Biochemist: The target is a bacteriocin immunity protein from Lactobacillales, or possibly one domain of it.

Its sequence is: MSRSEKAKAMMDQISRAYGDREVKRYPEVQKLLLENAQLLEKTEDCGLVATKICKGLALFALAHQPDFPKALGELHNQLKKEATKYDATALATILLPMWF

The starting nanobody is: EVQLLESGGGLVQPGGSLRLSCAASGFIGGDELMSWVRQAPGKGPEWVSGIYWDADLTYYARSVKGRFTISRDNSKNTLYLQMNSLRAEDTAVYYCARIPVEFPPGYVIWRILYRGQGTLVTVSS

Structure prediction before any mutation:
Amino acid sequence: MSRSEKAKAMMDQISRAYGDREVKRYPEVQKLLLENAQLLEKTEDCGLVATKICKGLALFALAHQPDFPKALGELHNQLKKEATKYDATALATILLPMWF
Amino acid sequence: EVQLLESGGGLVQPGGSLRLSCAASGFIGGDELMSWVRQAPGKGPEWVSGIYWDADLTYYARSVKGRFTISRDNSKNTLYLQMNSLRAEDTAVYYCARIPVEFPPGYVIWRILYRGQGTLVTVSS
Repeated sequence: MSRSEKAKAMMDQISRAYGDREVKRYPEVQKLLLENAQLLEKTEDCGLVATKICKGLALFALAHQPDFPKALGELHNQLKKEATKYDATALATILLPMWF
Repeated sequence: EVQLLESGGGLVQPGGSLRLSCAASGFIGGDELMSWVRQAPGKGPEWVSGIYWDADLTYYARSVKGRFTISRDNSKNTLYLQMNSLRAEDTAVYYCARIPVEFPPGYVIWRILYRGQGTLVTVSS
């Protein structure tokens, strides 16, 4: 897949999340997605854009734990493979209160 | 293995300020998300703030936004939390920690991958 074809596919993924009804409730995320869509359009650098979005979504999820839109989790998982400087290797464990 | 040591806790009046430090021994990868987590007596852990080690990308829990500032000094391998306008409900043991986030379908989960021993902050008249 060419750089341009990858960038177009990623733009579609970002746009789908941007238009999601639940995602529209969060101006911070709308800004994150819009700025990185613009960066993707200018640079076609899928690795950089995926990295910036995934990092932002991880922090947003921590800050908004009870109200995290499903579409953002889907976006994160769609982009994760392209993220060049993003570590998401933690095991899926939900026992954090018991670890203190 | 990364070892973390928190410091800077203490007793402070409401409205006061403290600066917490977290000295790391060992390598922190540039792509790691480092966080402050606090745990008040008898309560579960509460994520406070996070920063990526290679960027100025930061976020804050709603309960501390506008009052706390997370920062890093990569040359000293140190994470900081500047806490202003402290309130009694900020009383807790504060940990610096690596907290990866995962997105199983329909869920968001996180866990503390590693943390230090903690530093106690007490906000009381």

Where is the site?

Structural biologist: On a largely helical surface that mixes hydrophobic and charged side chains. All structures and binding effects here are computed predictions rather than measurements. Numbering is sequential along each chain.

Biochemist: What does I109T do in the binder's CDR3?

Structural biologist: Predicted binding is about the same, so the start stays. The pose shifts, but neither side chain makes lasting contact with the target.

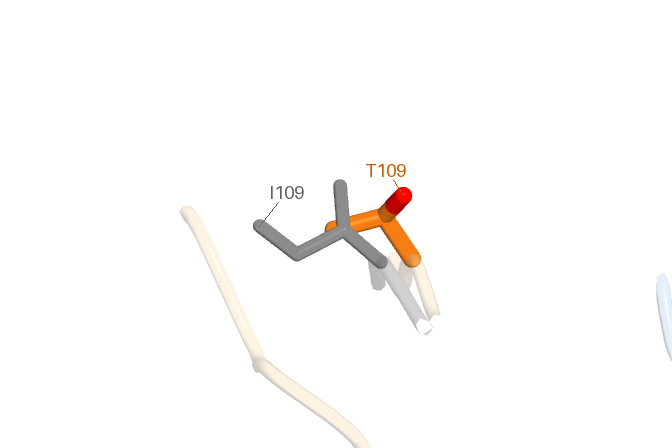
I109T, with the old side chain gray and the new one orange; target residues, blue in close-ups, are too distant to appear. In every panel, a dashed line is a polar contact in that particular model; the text counts only contacts that most of the models share.

Biochemist: And G50L, in CDR2?

Structural biologist: It is expected to hurt. The glycine just grazes target L59, and with leucine the binder cannot be placed reliably. There may be too little room for a side chain.

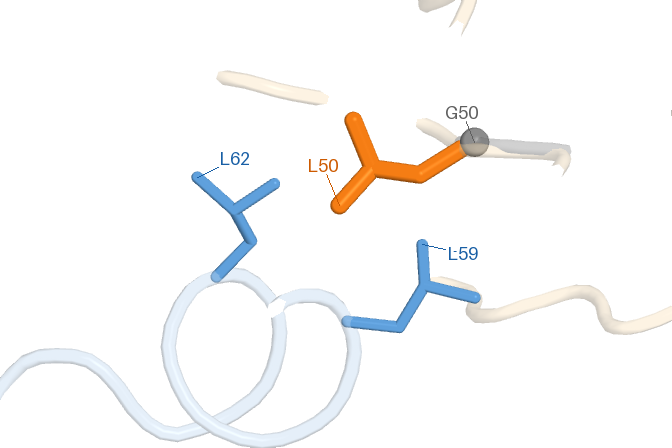
G50L overlaid on the earlier pose, with target L59 and L62.

Biochemist: What about G50R with R111S in CDR3?

Structural biologist: Computed binding goes down, and the pose is uncertain. Binder R111 has no stable contact to lose, so crowding at position 50 is plausible, though the effects aren't separated.

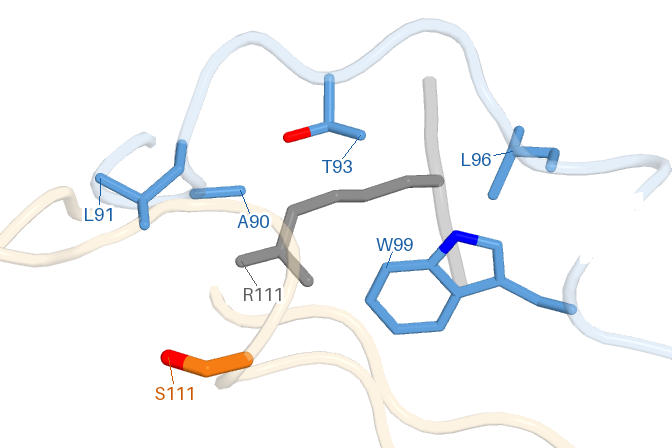
R111S overlaid on the earlier pose, with target A90, L91, T93, L96 and W99.

Biochemist: And G50K with F103L in CDR3?

Structural biologist: A large predicted loss. Binder F103 lies against target A61, F68, G73 and H76, and its backbone hydrogen-bonds to target N77. The variant has no dependable pose, and either mutation could contribute.

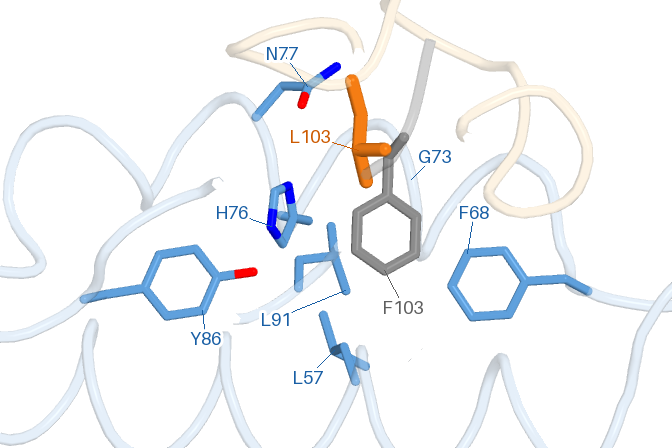
F103L, with target L57, F68, G73, H76 and N77.

Biochemist: How do V101Y and V108M fare together in CDR3?

Structural biologist: The design is predicted to bind more weakly. Binder V101 meets target A58 and L62, while binder V108 meets target A61 and F68. Larger groups may not fit, but no trustworthy pose confirms that.

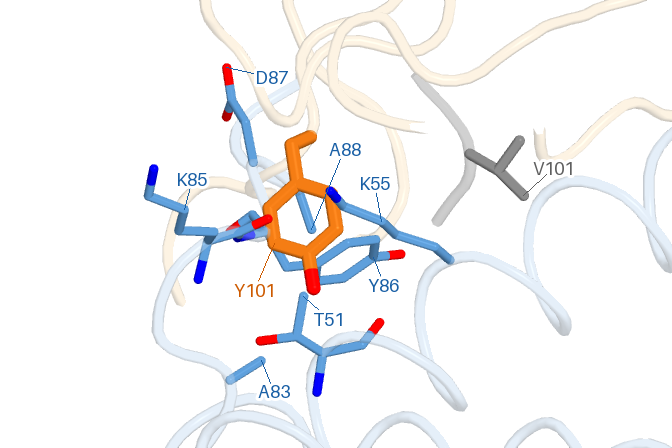
V101Y overlaid on the earlier pose, with target K55, K85, Y86 and D87.

Biochemist: What about Y59Q in CDR2?

Structural biologist: A predicted gain, making this the best design so far. Tyrosine rests on target L59, F60 and A63. Glutamine gives up F60 but hydrogen-bonds to target E28, and binder I99 now touches target L62. An amide donating to that carboxylate may suit this spot better than a ring.

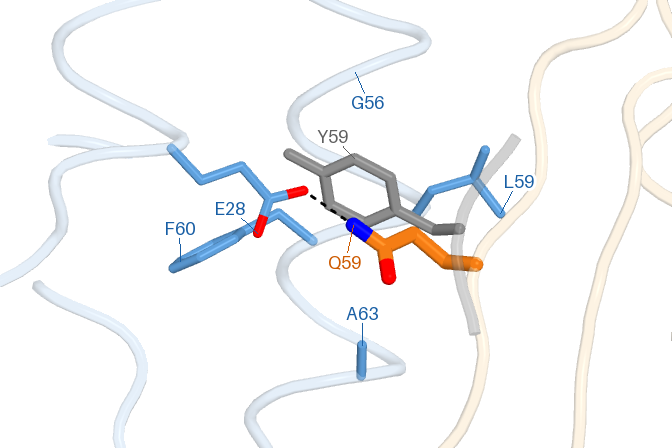
Y59Q, with target E28, L59, F60 and A63.

Biochemist: From there, what do D31V in CDR1 and Q59Y do?

Structural biologist: They are expected to hurt, so glutamine stays. Valine trades a contact with target K85 for one with D87 and removes a like-charge pairing there. Tyrosine, however, forfeits the bond to target E28. The previous design points to that reversal as a cost, leaving valine's own effect unknown.

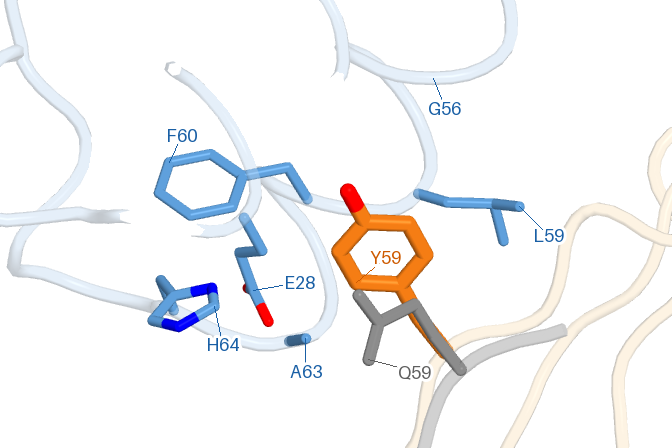
Q59Y, with target E28, L59, F60 and A63.

Biochemist: And G50Y with Y52Q, both in CDR2?

Structural biologist: Computed binding goes down sharply, with no reliable pose. The pair removes a ring that lies against target K55 and L59 and adds one where space seems scarce. Both could matter.

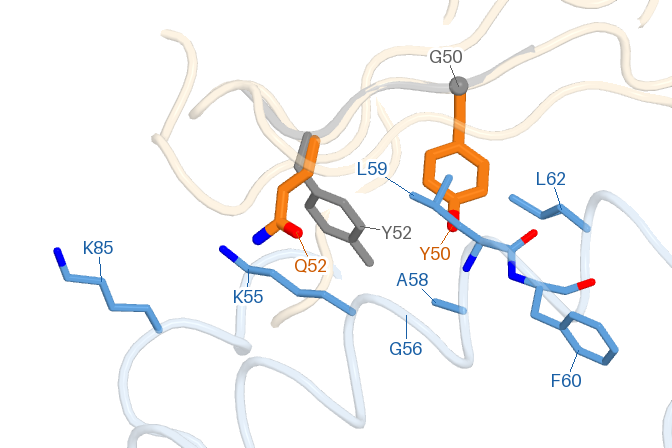
Y52Q and G50Y overlaid on the earlier pose, with target K55, A58, L59 and L62.

Biochemist: What does L113I do in CDR3?

Structural biologist: Predicted binding hardly moves, and the mutation isn't kept. Unlike leucine, isoleucine settles against target A90 and A92. Binder P100 also reaches target A90, while binder I99 leaves target L62. New contacts need not bring a net benefit.

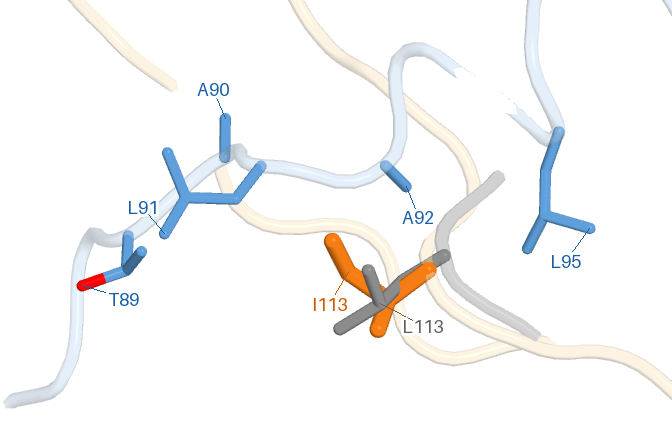
L113I, with target T89, A90 and A92.

Biochemist: And V108R, in the same loop?

Structural biologist: A predicted loss. Valine's packing against target A61 and F68 disappears, and arginine finds no steady partner. The pose shifts and binder F103 loses its bond to target N77, although binder K65 gains a salt bridge to target E28. A long, charged side chain probably suits this hydrophobic patch poorly.

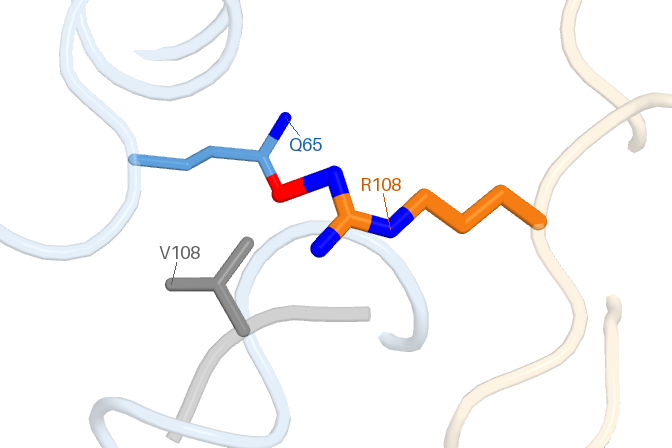
V108R, with target Q65.

Biochemist: What about F103M?

Structural biologist: It is predicted to bind far more tightly and becomes the best design so far. Methionine keeps the ring's partners and the backbone bond, and also reaches target L57. Its flexible chain may fit the pocket better than a rigid ring. Other contacts rearrange too: binder E102 forms a salt bridge with target K80, and framework P45 meets target F100.

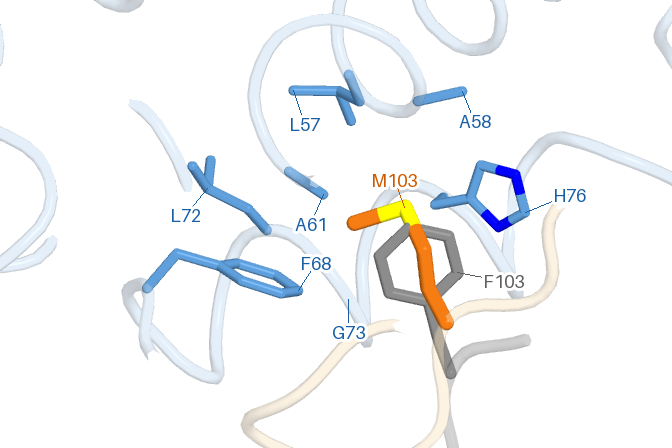
F103M, with target L57, A61, F68, G73 and H76.

Biochemist: And adding L57M in CDR2 with P100R in CDR3?

Structural biologist: Computed binding goes up, and both are carried forward. Binder M57 retains leucine's contact with target K55 and adds K52, perhaps by lying along the lysines' hydrocarbon stems. Binder Y52 picks up target A58. Arginine loses proline's contact with target T89, and the salt bridges to target D87 and K80 go. Neither mutation can take the credit alone.

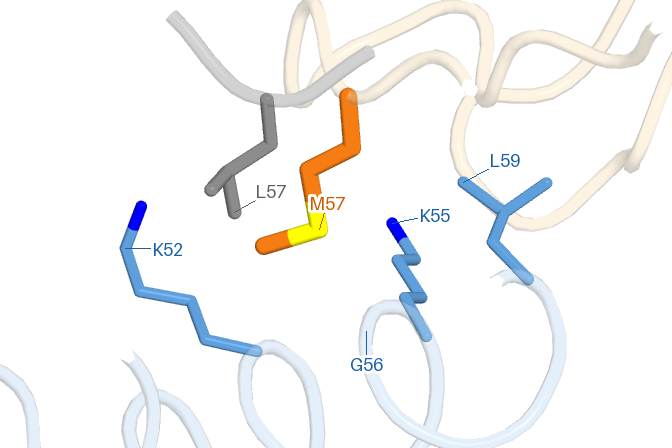
L57M, with target K52, K55, G56 and L59.

Biochemist: How does M103Y fare?

Structural biologist: It is expected to hurt. Tyrosine still touches target F68, G73 and H76 and hydrogen-bonds to the backbone of target A58. But the pose shifts, and the contact with target L57 and the bond to N77 are lost. Again, the pocket seems to prefer a flexible chain.

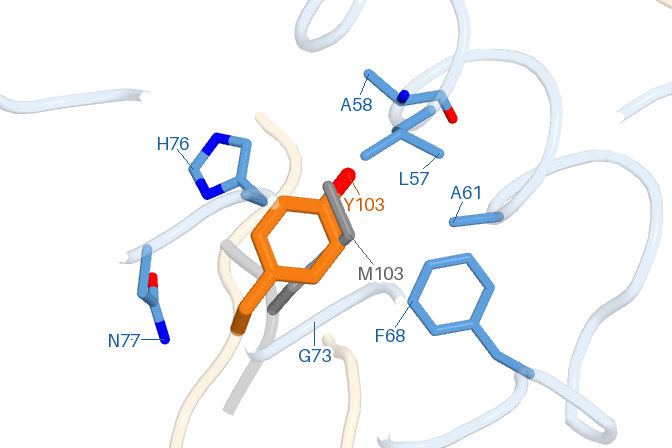
M103Y, with target L57, A58, F68, H76 and N77.

Biochemist: And R100K?

Structural biologist: The design is predicted to bind more weakly, so arginine stays. Neither residue has a steady partner, so direct contacts don't explain it. Elsewhere, binder Y52 leaves target A58 and binder M103 leaves target G73, while binder K65 pairs with target E28.

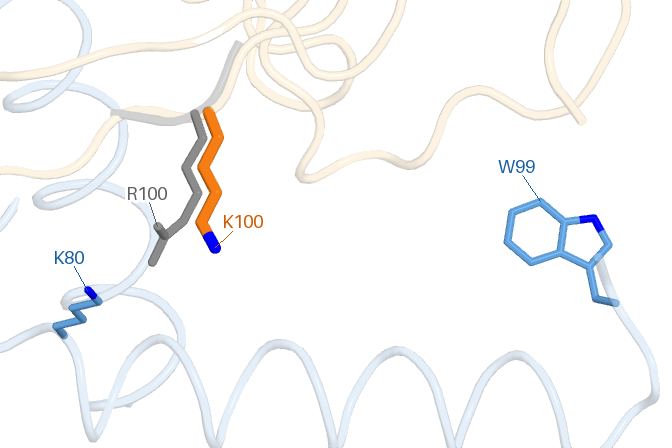
R100K, with target K80 and W99.

Biochemist: What about R98K with R100A, both in CDR3?

Structural biologist: Computed binding is essentially level, and neither is kept. Both arginines lack stable contacts, whereas lysine forms a salt bridge with target D87 and alanine touches target A90. Losses elsewhere, including binder G30's backbone bond to target K55, may offset that.

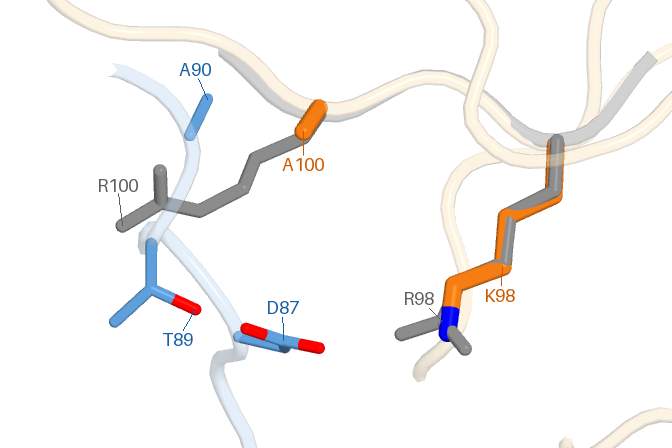
R100A and R98K, with target D87, T89 and A90.

Biochemist: And D31G in CDR1 with D54T in CDR2?

Structural biologist: A predicted loss. Position 31 only brushes the target either way, but binder D54 has a salt bridge with target K55 that neutral threonine cannot make. That is the likelier cause, though the pair doesn't isolate it.

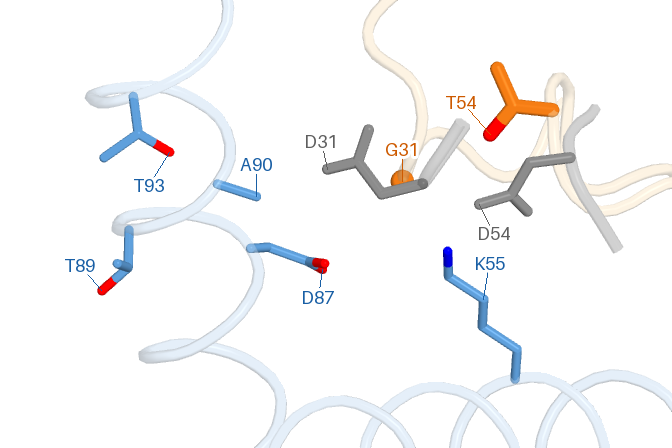
D31G and D54T, with target K55, D87 and T89.

Biochemist: Which design comes out best overall?

Structural biologist: The one carrying L57M, Y59Q, P100R and F103M, which is predicted to bind far more tightly than the start.

Its sequence is: EVQLLESGGGLVQPGGSLRLSCAASGFIGGDELMSWVRQAPGKGPEWVSGIYWDADMTQYARSVKGRFTISRDNSKNTLYLQMNSLRAEDTAVYYCARIRVEMPPGYVIWRILYRGQGTLVTVSS

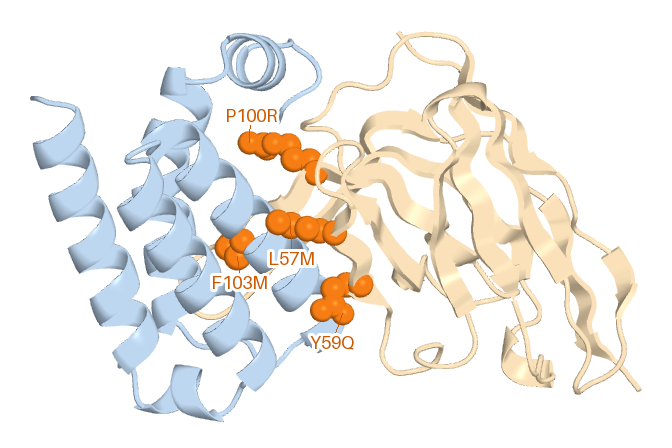
The final complex, with the target pale blue, the binder pale orange and the mutated side chains as orange spheres.

Biochemist: So what does this target want from a binder?

Structural biologist: The predictions favor a hydrophobic core with matched polar partners. In CDR3, that means methionine at 103 for the pocket around target L57, F68 and H76, and compact valines at 101 and 108. Binder L33, W47, Y52 and W110 cover the patch around target L59 and L62.

In CDR2, they favor glutamine at 59 for target E28 and probably aspartate at 54 for target K55. Binder M57 and R100 are supported as a pair, though arginine's role is unexplained.

They argue against bulk at binder position 50, where every design replacing glycine fares worse, and against arginine at 108, lysine at 100, tyrosine at 59, and phenylalanine or tyrosine in place of M103.